# Design review: a minibinder against a PC4 domain protein

The target was the transcriptional coactivator p15 (PC4) C-terminal domain-containing protein from Candidatus Woesearchaeota.

Target sequence, possibly one domain of the protein: MSSKPEMRFKAGSITATIWKNEQETGEKRFSYYTVSLDRNYRDKNGSWQKTNSMRINDLPKAALVLNKAYDYLATKQEESAA

Starting minibinder: SMSDSETIEALKNIIRALEEAYKKGDPKAIERLRKDLEKAIGPAVTAIVFAVVNNAKNAGRSDKELVKPAIFLARVFLGQAERSKAKS

This is the structural model for those sequences.
């Protein structure tokens, strides 16, 4: 039902955002995490836009920020298990 | 990009197959799903998935641990397809 950004990892114009989502299902509430990957660019009108489309030079940056997002979430679960 | 609904269903099937591969410790399932991924999210984004898996492999992670980041990434792109459908 609601989503809040918890963390971002950036490399140039490439951003991985971790979202904390809270949802109610009947009598229970639970939270879960999702990750989005975006590239910022200027369109032909000069306005900043976001896209999921990646250029060849963006691929190493996208891999880097997604690795960081994965590590963040994996470490977070280990901490909560303590 | 042809249909968000088709992309969503394809990614759900891929995630299901990867979850089974995780239970079996079968990282070869990731390569067998390459064409399905390329159809669902395109070859460039699929290359990101394999780059992340290769980084884990080069870091010496076990075969079972290679499937976890693949599942994580498939869920990232499932979420993106779901958001794209909701905006249209």
């Amino acid at each position: 039902m609601s989503s809040k950004p918890e963390m971002r990892f950036k490399a140039g114009s490439i951003t991985a955002t971790i979202w904390k989502n809270e949802q109610e299902t009947g009598e229970k509430r639970f939270s879960y995490y999702t990750v989005s990957l975006d590239r910022n660019y200027r369109d032909k009108n000069g306005s900043w836009q976001k896209t999921n489309s990646m250029r060849i030079n963006d691929l190493p940056k996208a891999a880097l920020v997604l690795n960081k997002a994965y590590d963040y979430l994996a470490t977070k679960q280990e901490e909560s298990a303590a | 990009s042809m249909s968000d609904s088709e992309t969503i269903e394809a990614l759900k099937n891929i995630i299901r197959a990867l979850e089974e591969a995780y239970k079996k410790g079968d990282p070869k399932a990731i390569e067998r799903l390459r064409k399905d991924l390329e159809k669902a999210i395109g070859p460039a984004v699929t290359a990101i998935v394999f780059a992340v898996v290769n980084n884990a492999k080069n870091a010496g992670r076990s075969d079972k641990e290679l499937v976890k980041p693949a599942i994580f990434l498939a869920r990232v792109f499932l979420g993106q397809a779901e958001r794209s459908k909701a905006k249209s």

All structures and effects on binding here were computed from predictions of the interface, and none was measured.

## Round 1: V76T

V76T ranked far worse than the starting design, which remained the incumbent. Val76, on binder helix 4, had rested against the target's Val35 and Leu66; with threonine there, the binder could not be placed reliably. Threonine is nearly the same size as valine, so the likely cost was a polar hydroxyl between two hydrophobic side chains.

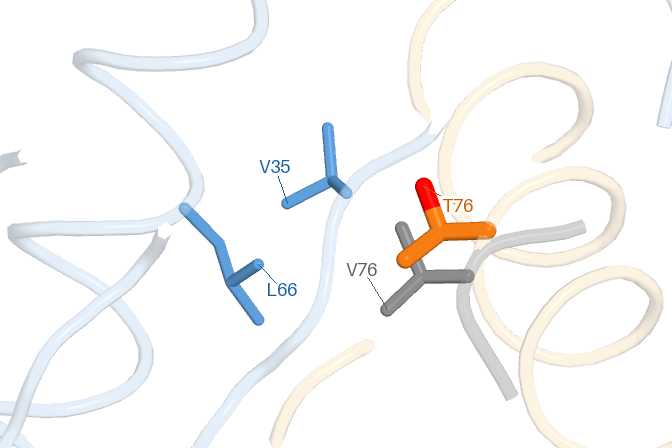
V76T, with the old side chain in gray, the new one in orange and target Val35 and Leu66 in blue. Each close-up shows one of several predicted models, with close polar atoms joined by dashes; the discussion ignores those that don't recur across predictions.

## Round 2: V52T, K68F, F72R

Together, V52T, K68F and F72R came out far behind in the prediction. In the incumbent, Val52 on helix 3 met target Asn67. On helix 4, Lys68 grazed target Tyr70, while Phe72 lay against target Val35, Ala69 and Tyr70. The variant had no dependable binding geometry. A charged arginine on that nonpolar patch was a plausible cause, although the mutations were not separated.

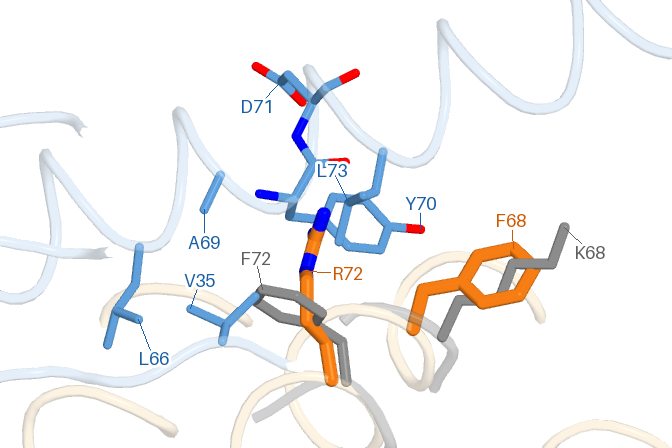
F72R and K68F, overlaid on the incumbent's pose, near target Val35, Ala69 and Tyr70.

## Round 3: F72W, V76I, F77M

The helix 4 mutations F72W, V76I and F77M scored far below the incumbent. Binder Phe72 and Val76 had shared target Val35, and binder Phe77 had only brushed target Leu37 and Leu66. All the replacements were hydrophobic, yet no convincing complex emerged. The larger side chains at 72 and 76 may have crowded a closely fitted surface.

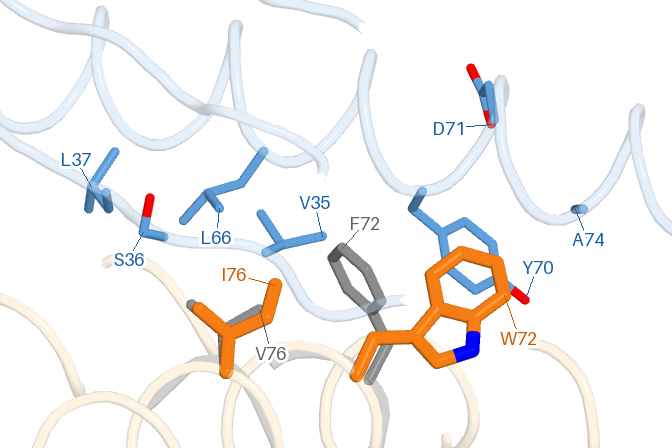
F72W and V76I, superimposed on the incumbent's pose, with target Val35, Leu37, Leu66 and Tyr70.

## Round 4: P69F

P69F was predicted to be harmless but no real help, and was not kept. Pro69 on binder helix 4 had leaned on target Tyr70, and phenylalanine reached both Tyr70 and Asn67. Binder Ile48 also picked up target Met54, and binder Arg61 met Tyr70. The position evidently had room for a ring, but the added contacts brought no clear gain.

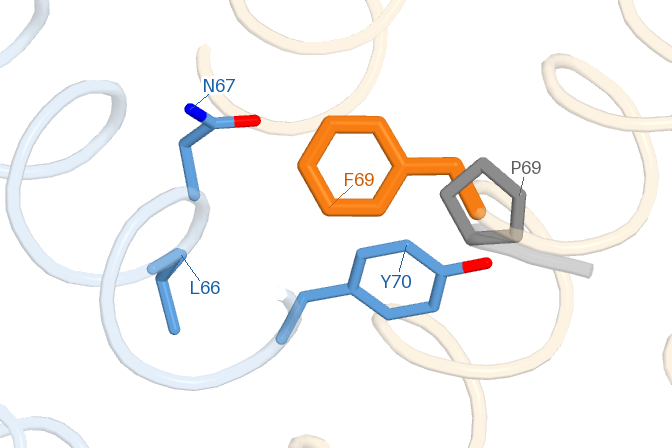
P69F beside target Leu66, Asn67 and Tyr70.

## Round 5: A44L

With A44L the modelled interface improved greatly, and this variant became the incumbent. Ala44 on binder helix 3 had scarcely reached target Leu59, whereas leucine settled against both Ile56 and Leu59. The longer side chain probably filled space over a hydrophobic patch that a methyl group had left uncovered. As the only mutation, it could be credited with the gain.

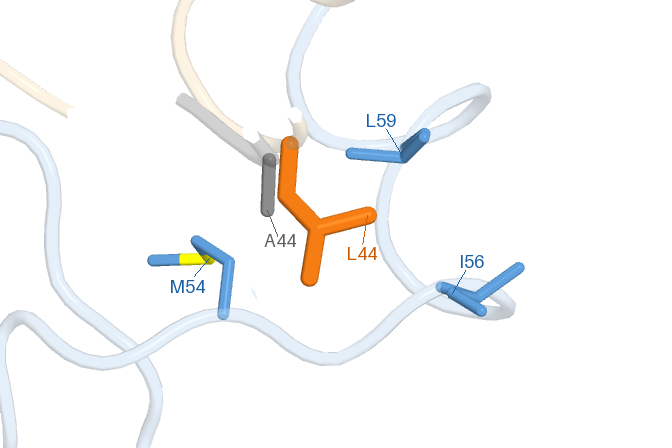
A44L facing target Met54, Ile56 and Leu59.

## Round 6: P69V, Q80M

P69V with Q80M came out ahead in the prediction, and both were carried forward. Binder Val69 kept proline's contact with target Tyr70. Further along helix 4, Gln80 had lain against target Asn52, and methionine extended this to the strand residues Ser36 and Leu37. Its flexible, nonpolar chain may have suited the strand, though neither mutation was tested alone.

Helix 3 contacts shifted too. Binder Leu44 exchanged target Leu59 for Met54, while binder Val52 gained target Leu66 and a backbone hydrogen bond to Asn67.

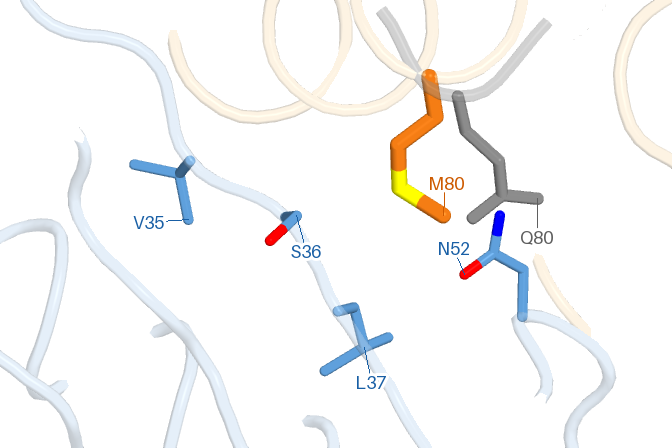
Q80M alongside target Val35, Ser36, Leu37 and Asn52.

## Round 7: V52I, V76A

Pairing V52I with V76A was predicted to be very harmful. Binder Val52 had nestled among target Ala63, Leu66 and Asn67, and binder Val76 had covered target Val35. Afterwards the binder's placement was uncertain. Isoleucine may have been too bulky against the target helix, or alanine too short to reach the strand.

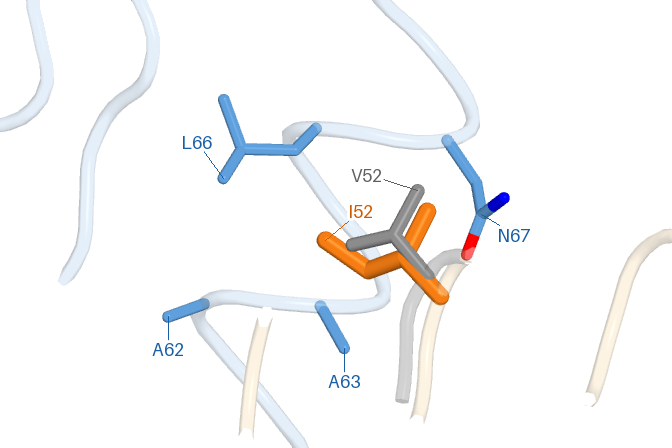
V52I, laid over the incumbent's pose, with target Ala63, Leu66 and Asn67.

## Round 8: A51H, E65I, F72N

The modelled interface deteriorated sharply with A51H, E65I and F72N, leaving no trustworthy arrangement. Binder Ala51 had skimmed target Leu59 and Ala63, binder Glu65 had hydrogen-bonded to target Tyr70, and Phe72 had covered the target's Val35, Ala69 and Tyr70. Isoleucine cannot make that side-chain bond, and asparagine offers little nonpolar surface. Either loss, or histidine's bulk, could have been responsible.

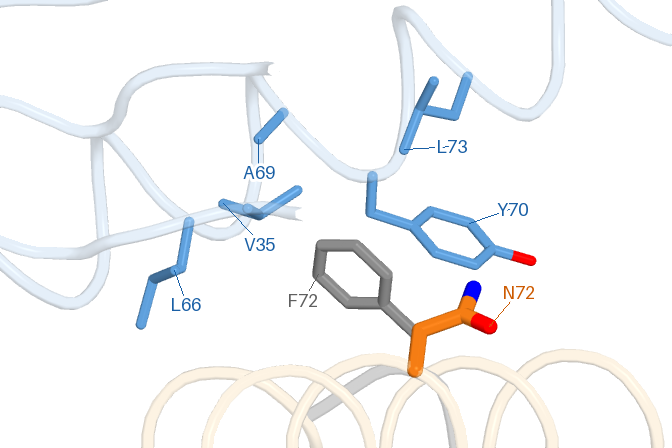
F72N, set on the incumbent's pose, near target Val35, Ala69 and Tyr70.

## Round 9: E65R, V76I, R83L

A variant carrying E65R, V76I and R83L on helix 4 ranked far worse. Binder Glu65 had hydrogen-bonded to target Tyr70, and binder Arg83 to the backbone of target Val35, which Val76 also touched. The new complex was too uncertain to interpret. Isoleucine at 76 recurred from round 3, hinting at a size limit, but both times it came with other mutations.

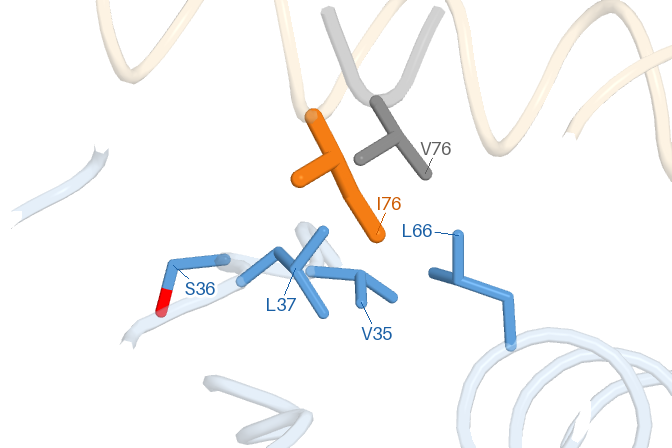
V76I, overlaid on the incumbent's pose, with target Val35, Ser36, Leu37 and Leu66.

## Round 10: R61F

On its own, R61F scored far below the incumbent. Arg61, in the binder loop between helices 3 and 4, had formed a salt bridge with target Asp71. With phenylalanine, the prediction found no reliable docking. A hydrophobic ring may have been a poor fit for this polar site; the result did not show that the salt bridge itself was essential.

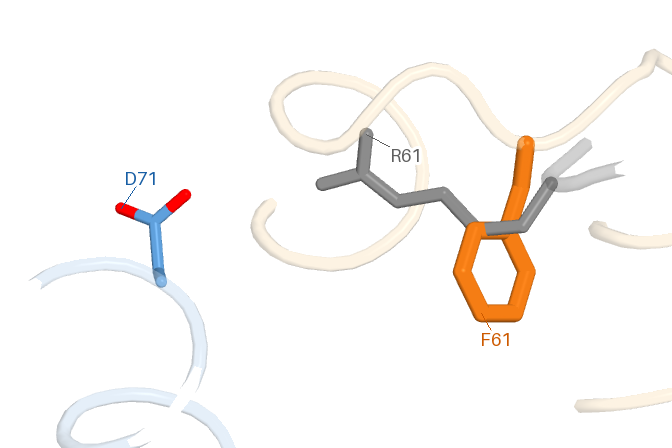
R61F near target Asp71.

## Round 11: E65Q, F72L

E65Q and F72L together fell far behind in the prediction. Binder Gln65 lost glutamate's hydrogen bond to target Tyr70, only grazing that residue and Glu78. Binder Leu72 retained target Val35 and Tyr70 but traded Ala69 for Leu73.

Elsewhere, binder Leu44 left target Met54 and Arg55 for Leu59, binder Ile48 left Met54 for Ala63, and binder Arg61 gained Tyr70. Even these conservative mutations seemed to reseat the binder, perhaps through the missing ring or the missing hydrogen bond.

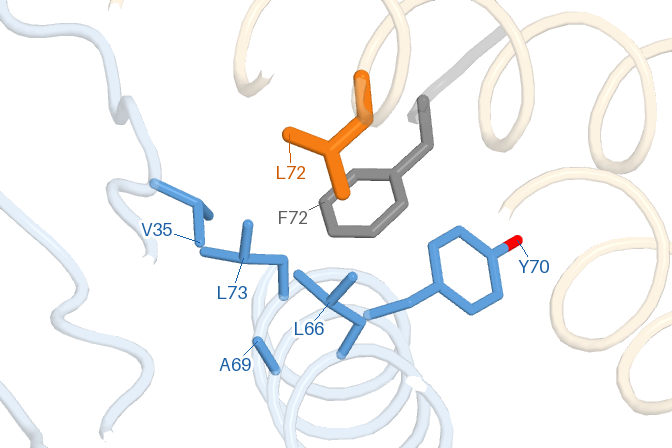
F72L among target Val35, Ala69, Tyr70 and Leu73.

## Round 12: V52Y, L73F

Introducing V52Y and L73F made the design rank far worse. Binder Val52 and Leu73 had both pressed on target Leu66, from helices 3 and 4 respectively, and the variant had no well-defined position on the target. Aromatic rings probably overfilled this area, where valine already sat close enough for its backbone to bond with target Asn67.

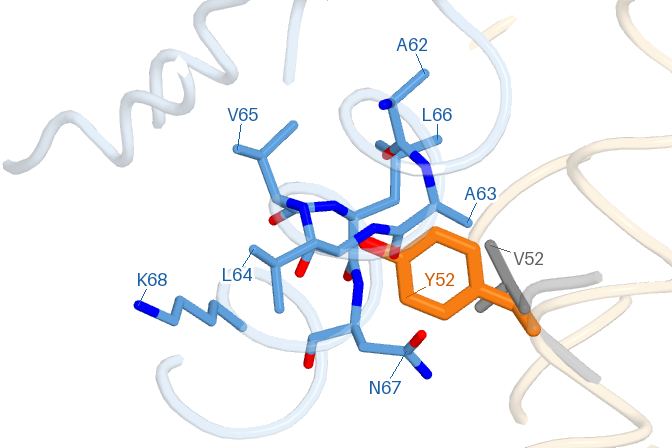
V52Y, superimposed on the incumbent's pose, against target Ala63, Leu66 and Asn67.

## Round 13: L44D, V69A, M80I

The combination of L44D, V69A and M80I was predicted to be strongly harmful, and gave no credible complex. Binder Leu44 had covered target Met54, Arg55 and Ile56; Val69 had met target Tyr70; and Met80 had spanned target Ser36, Leu37 and Asn52. Given round 5, a short, charged aspartate on the largely hydrophobic patch was the leading suspect, despite the arginine nearby. The other mutations may have contributed.

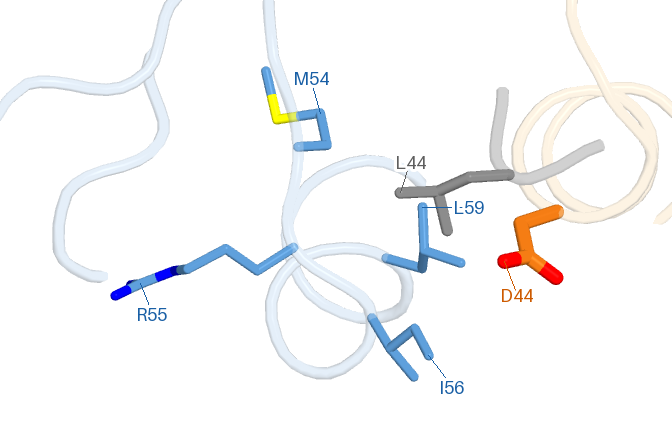
L44D with target Met54, Arg55, Ile56 and Leu59.

## Round 14: V45A, A59K, L73A

V45A, A59K and L73A jointly scored above the incumbent, and all were adopted. On binder helix 3, position 45 had no lasting target contact before or after, while Lys59 made a salt bridge to target Asp71 where alanine had made no steady contact.

Shortening binder Leu73 removed its contact with target Leu66, which binder Phe72 and Val76 now reached. Binder Phe77 and Met80 both lost target Leu37. The gain could have come from the new charge pair or from helix 4 settling differently, since no mutation was isolated.

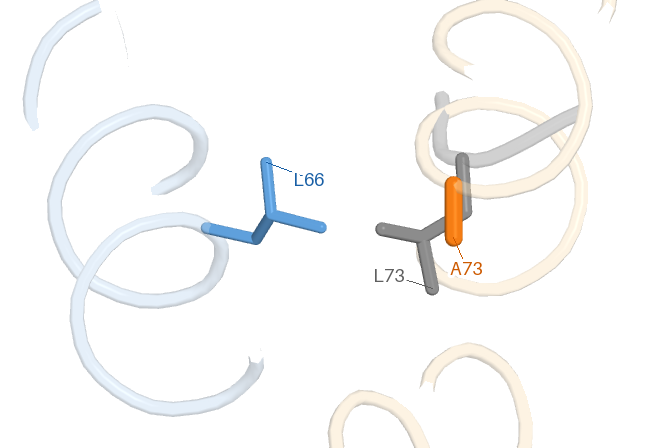
L73A next to target Leu66.

## Round 15: V52Y, A56H

Under V52Y and A56H, the modelled interface deteriorated severely. Binder Val52 had fitted against target Ala63, Leu66 and Asn67, and binder Ala56, a helical turn away, had lightly touched Asn67. With both enlarged, the binder found no secure placement. As in round 12, crowding by tyrosine was a reasonable but unproven explanation.

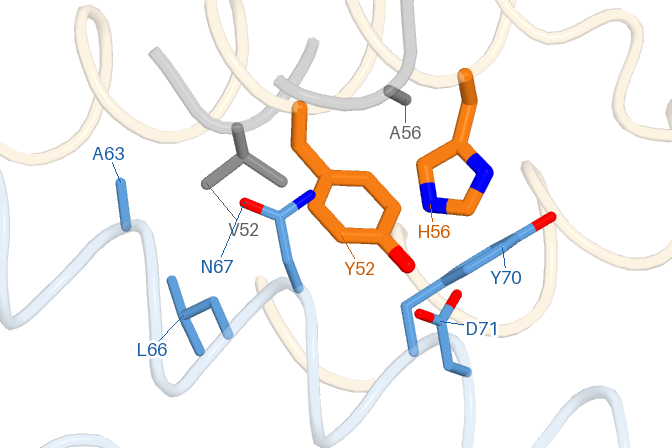
V52Y and A56H, laid over the incumbent's pose, near target Ala63, Leu66, Asn67 and Tyr70.

## Round 16: R61E, R83N

R61E with R83N ranked about level with the incumbent, which was retained. Binder Arg61's salt bridge to target Asp71 gave way to two negative charges close together. Binder Arg83 by now only brushed target Val35 and Ser36, and asparagine made no persistent contact.

The contacts did not explain why reversing the charge was tolerated. Binder Lys59, absent in round 10, may have made Arg61 dispensable, or the loop may simply have preferred a polar residue to phenylalanine.

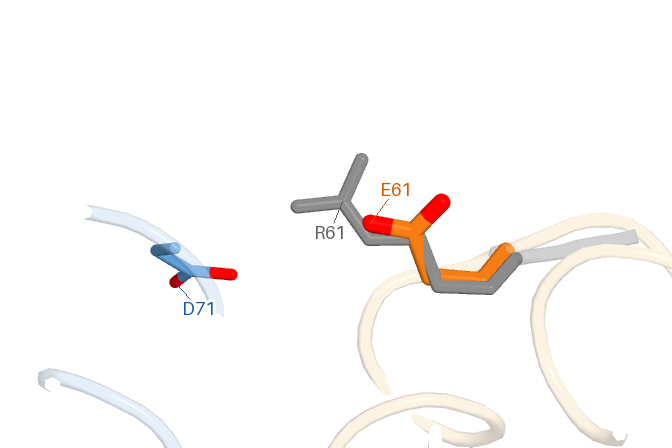
R61E beside target Asp71.

## Round 17: I48L, N55D, K59H

The helix 3 mutations I48L, N55D and K59H came out far behind in the prediction. Binder Ile48 had sat against target Met54, Leu59 and Ala62, Asn55 had hydrogen-bonded to target Asn67, and Lys59 had paired with target Asp71. The variant could not be positioned with confidence. Altered branching at 48, a new negative charge at 55 and a mostly neutral histidine at 59 were all possible causes.

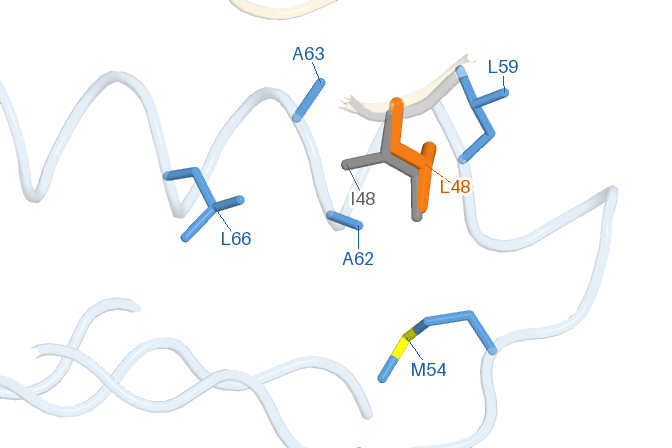
I48L, set on the incumbent's pose, with target Met54, Leu59 and Ala62.

## The best design and what the predictions favored

The round 14 design was the best overall and ranked far better than the start. It carried A44L, V45A, A59K, P69V, L73A and Q80M, and its interface was predicted with confidence.

Final sequence: SMSDSETIEALKNIIRALEEAYKKGDPKAIERLRKDLEKAIGPLATAIVFAVVNNAKNKGRSDKELVKVAIFAARVFLGMAERSKAKS

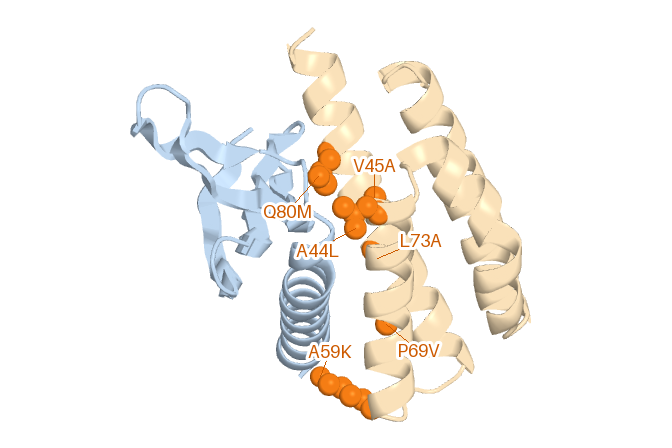
The whole final complex, with the target in pale blue, the binder in pale orange and side chains that differ from the start as orange spheres.

The predictions favored a closely fitted hydrophobic face on binder helices 3 and 4. The clearest gain was leucine at 44, which ended up over target Met54, Arg55 and Ile56. Helix 3 also supplied Ile48 against target Met54, Leu59 and Ala62, and a compact Val52 against target Ala63, Leu66 and Asn67. On helix 4, aromatic Phe72 and small, nonpolar Val76 covered target Val35 and Leu66, with the ring extending to Ala69 and Tyr70. Binder position 69 accepted several nonpolar shapes, while Met80 and Ala73 were supported only in combinations.

Around that face, the favored design had polar partners: binder Asn55 for target Asn67, Glu65 for target Tyr70, and Lys59 and Arg61 for target Asp71. Arg61 appeared replaceable by glutamate in the design containing Lys59.

The predictions argued most directly against threonine at binder position 76 and phenylalanine at 61, each tested alone. Combined mutations also suggested avoiding a negative charge at 44, larger residues at 52, a change of size at 76 and any of the tested replacements for Phe72.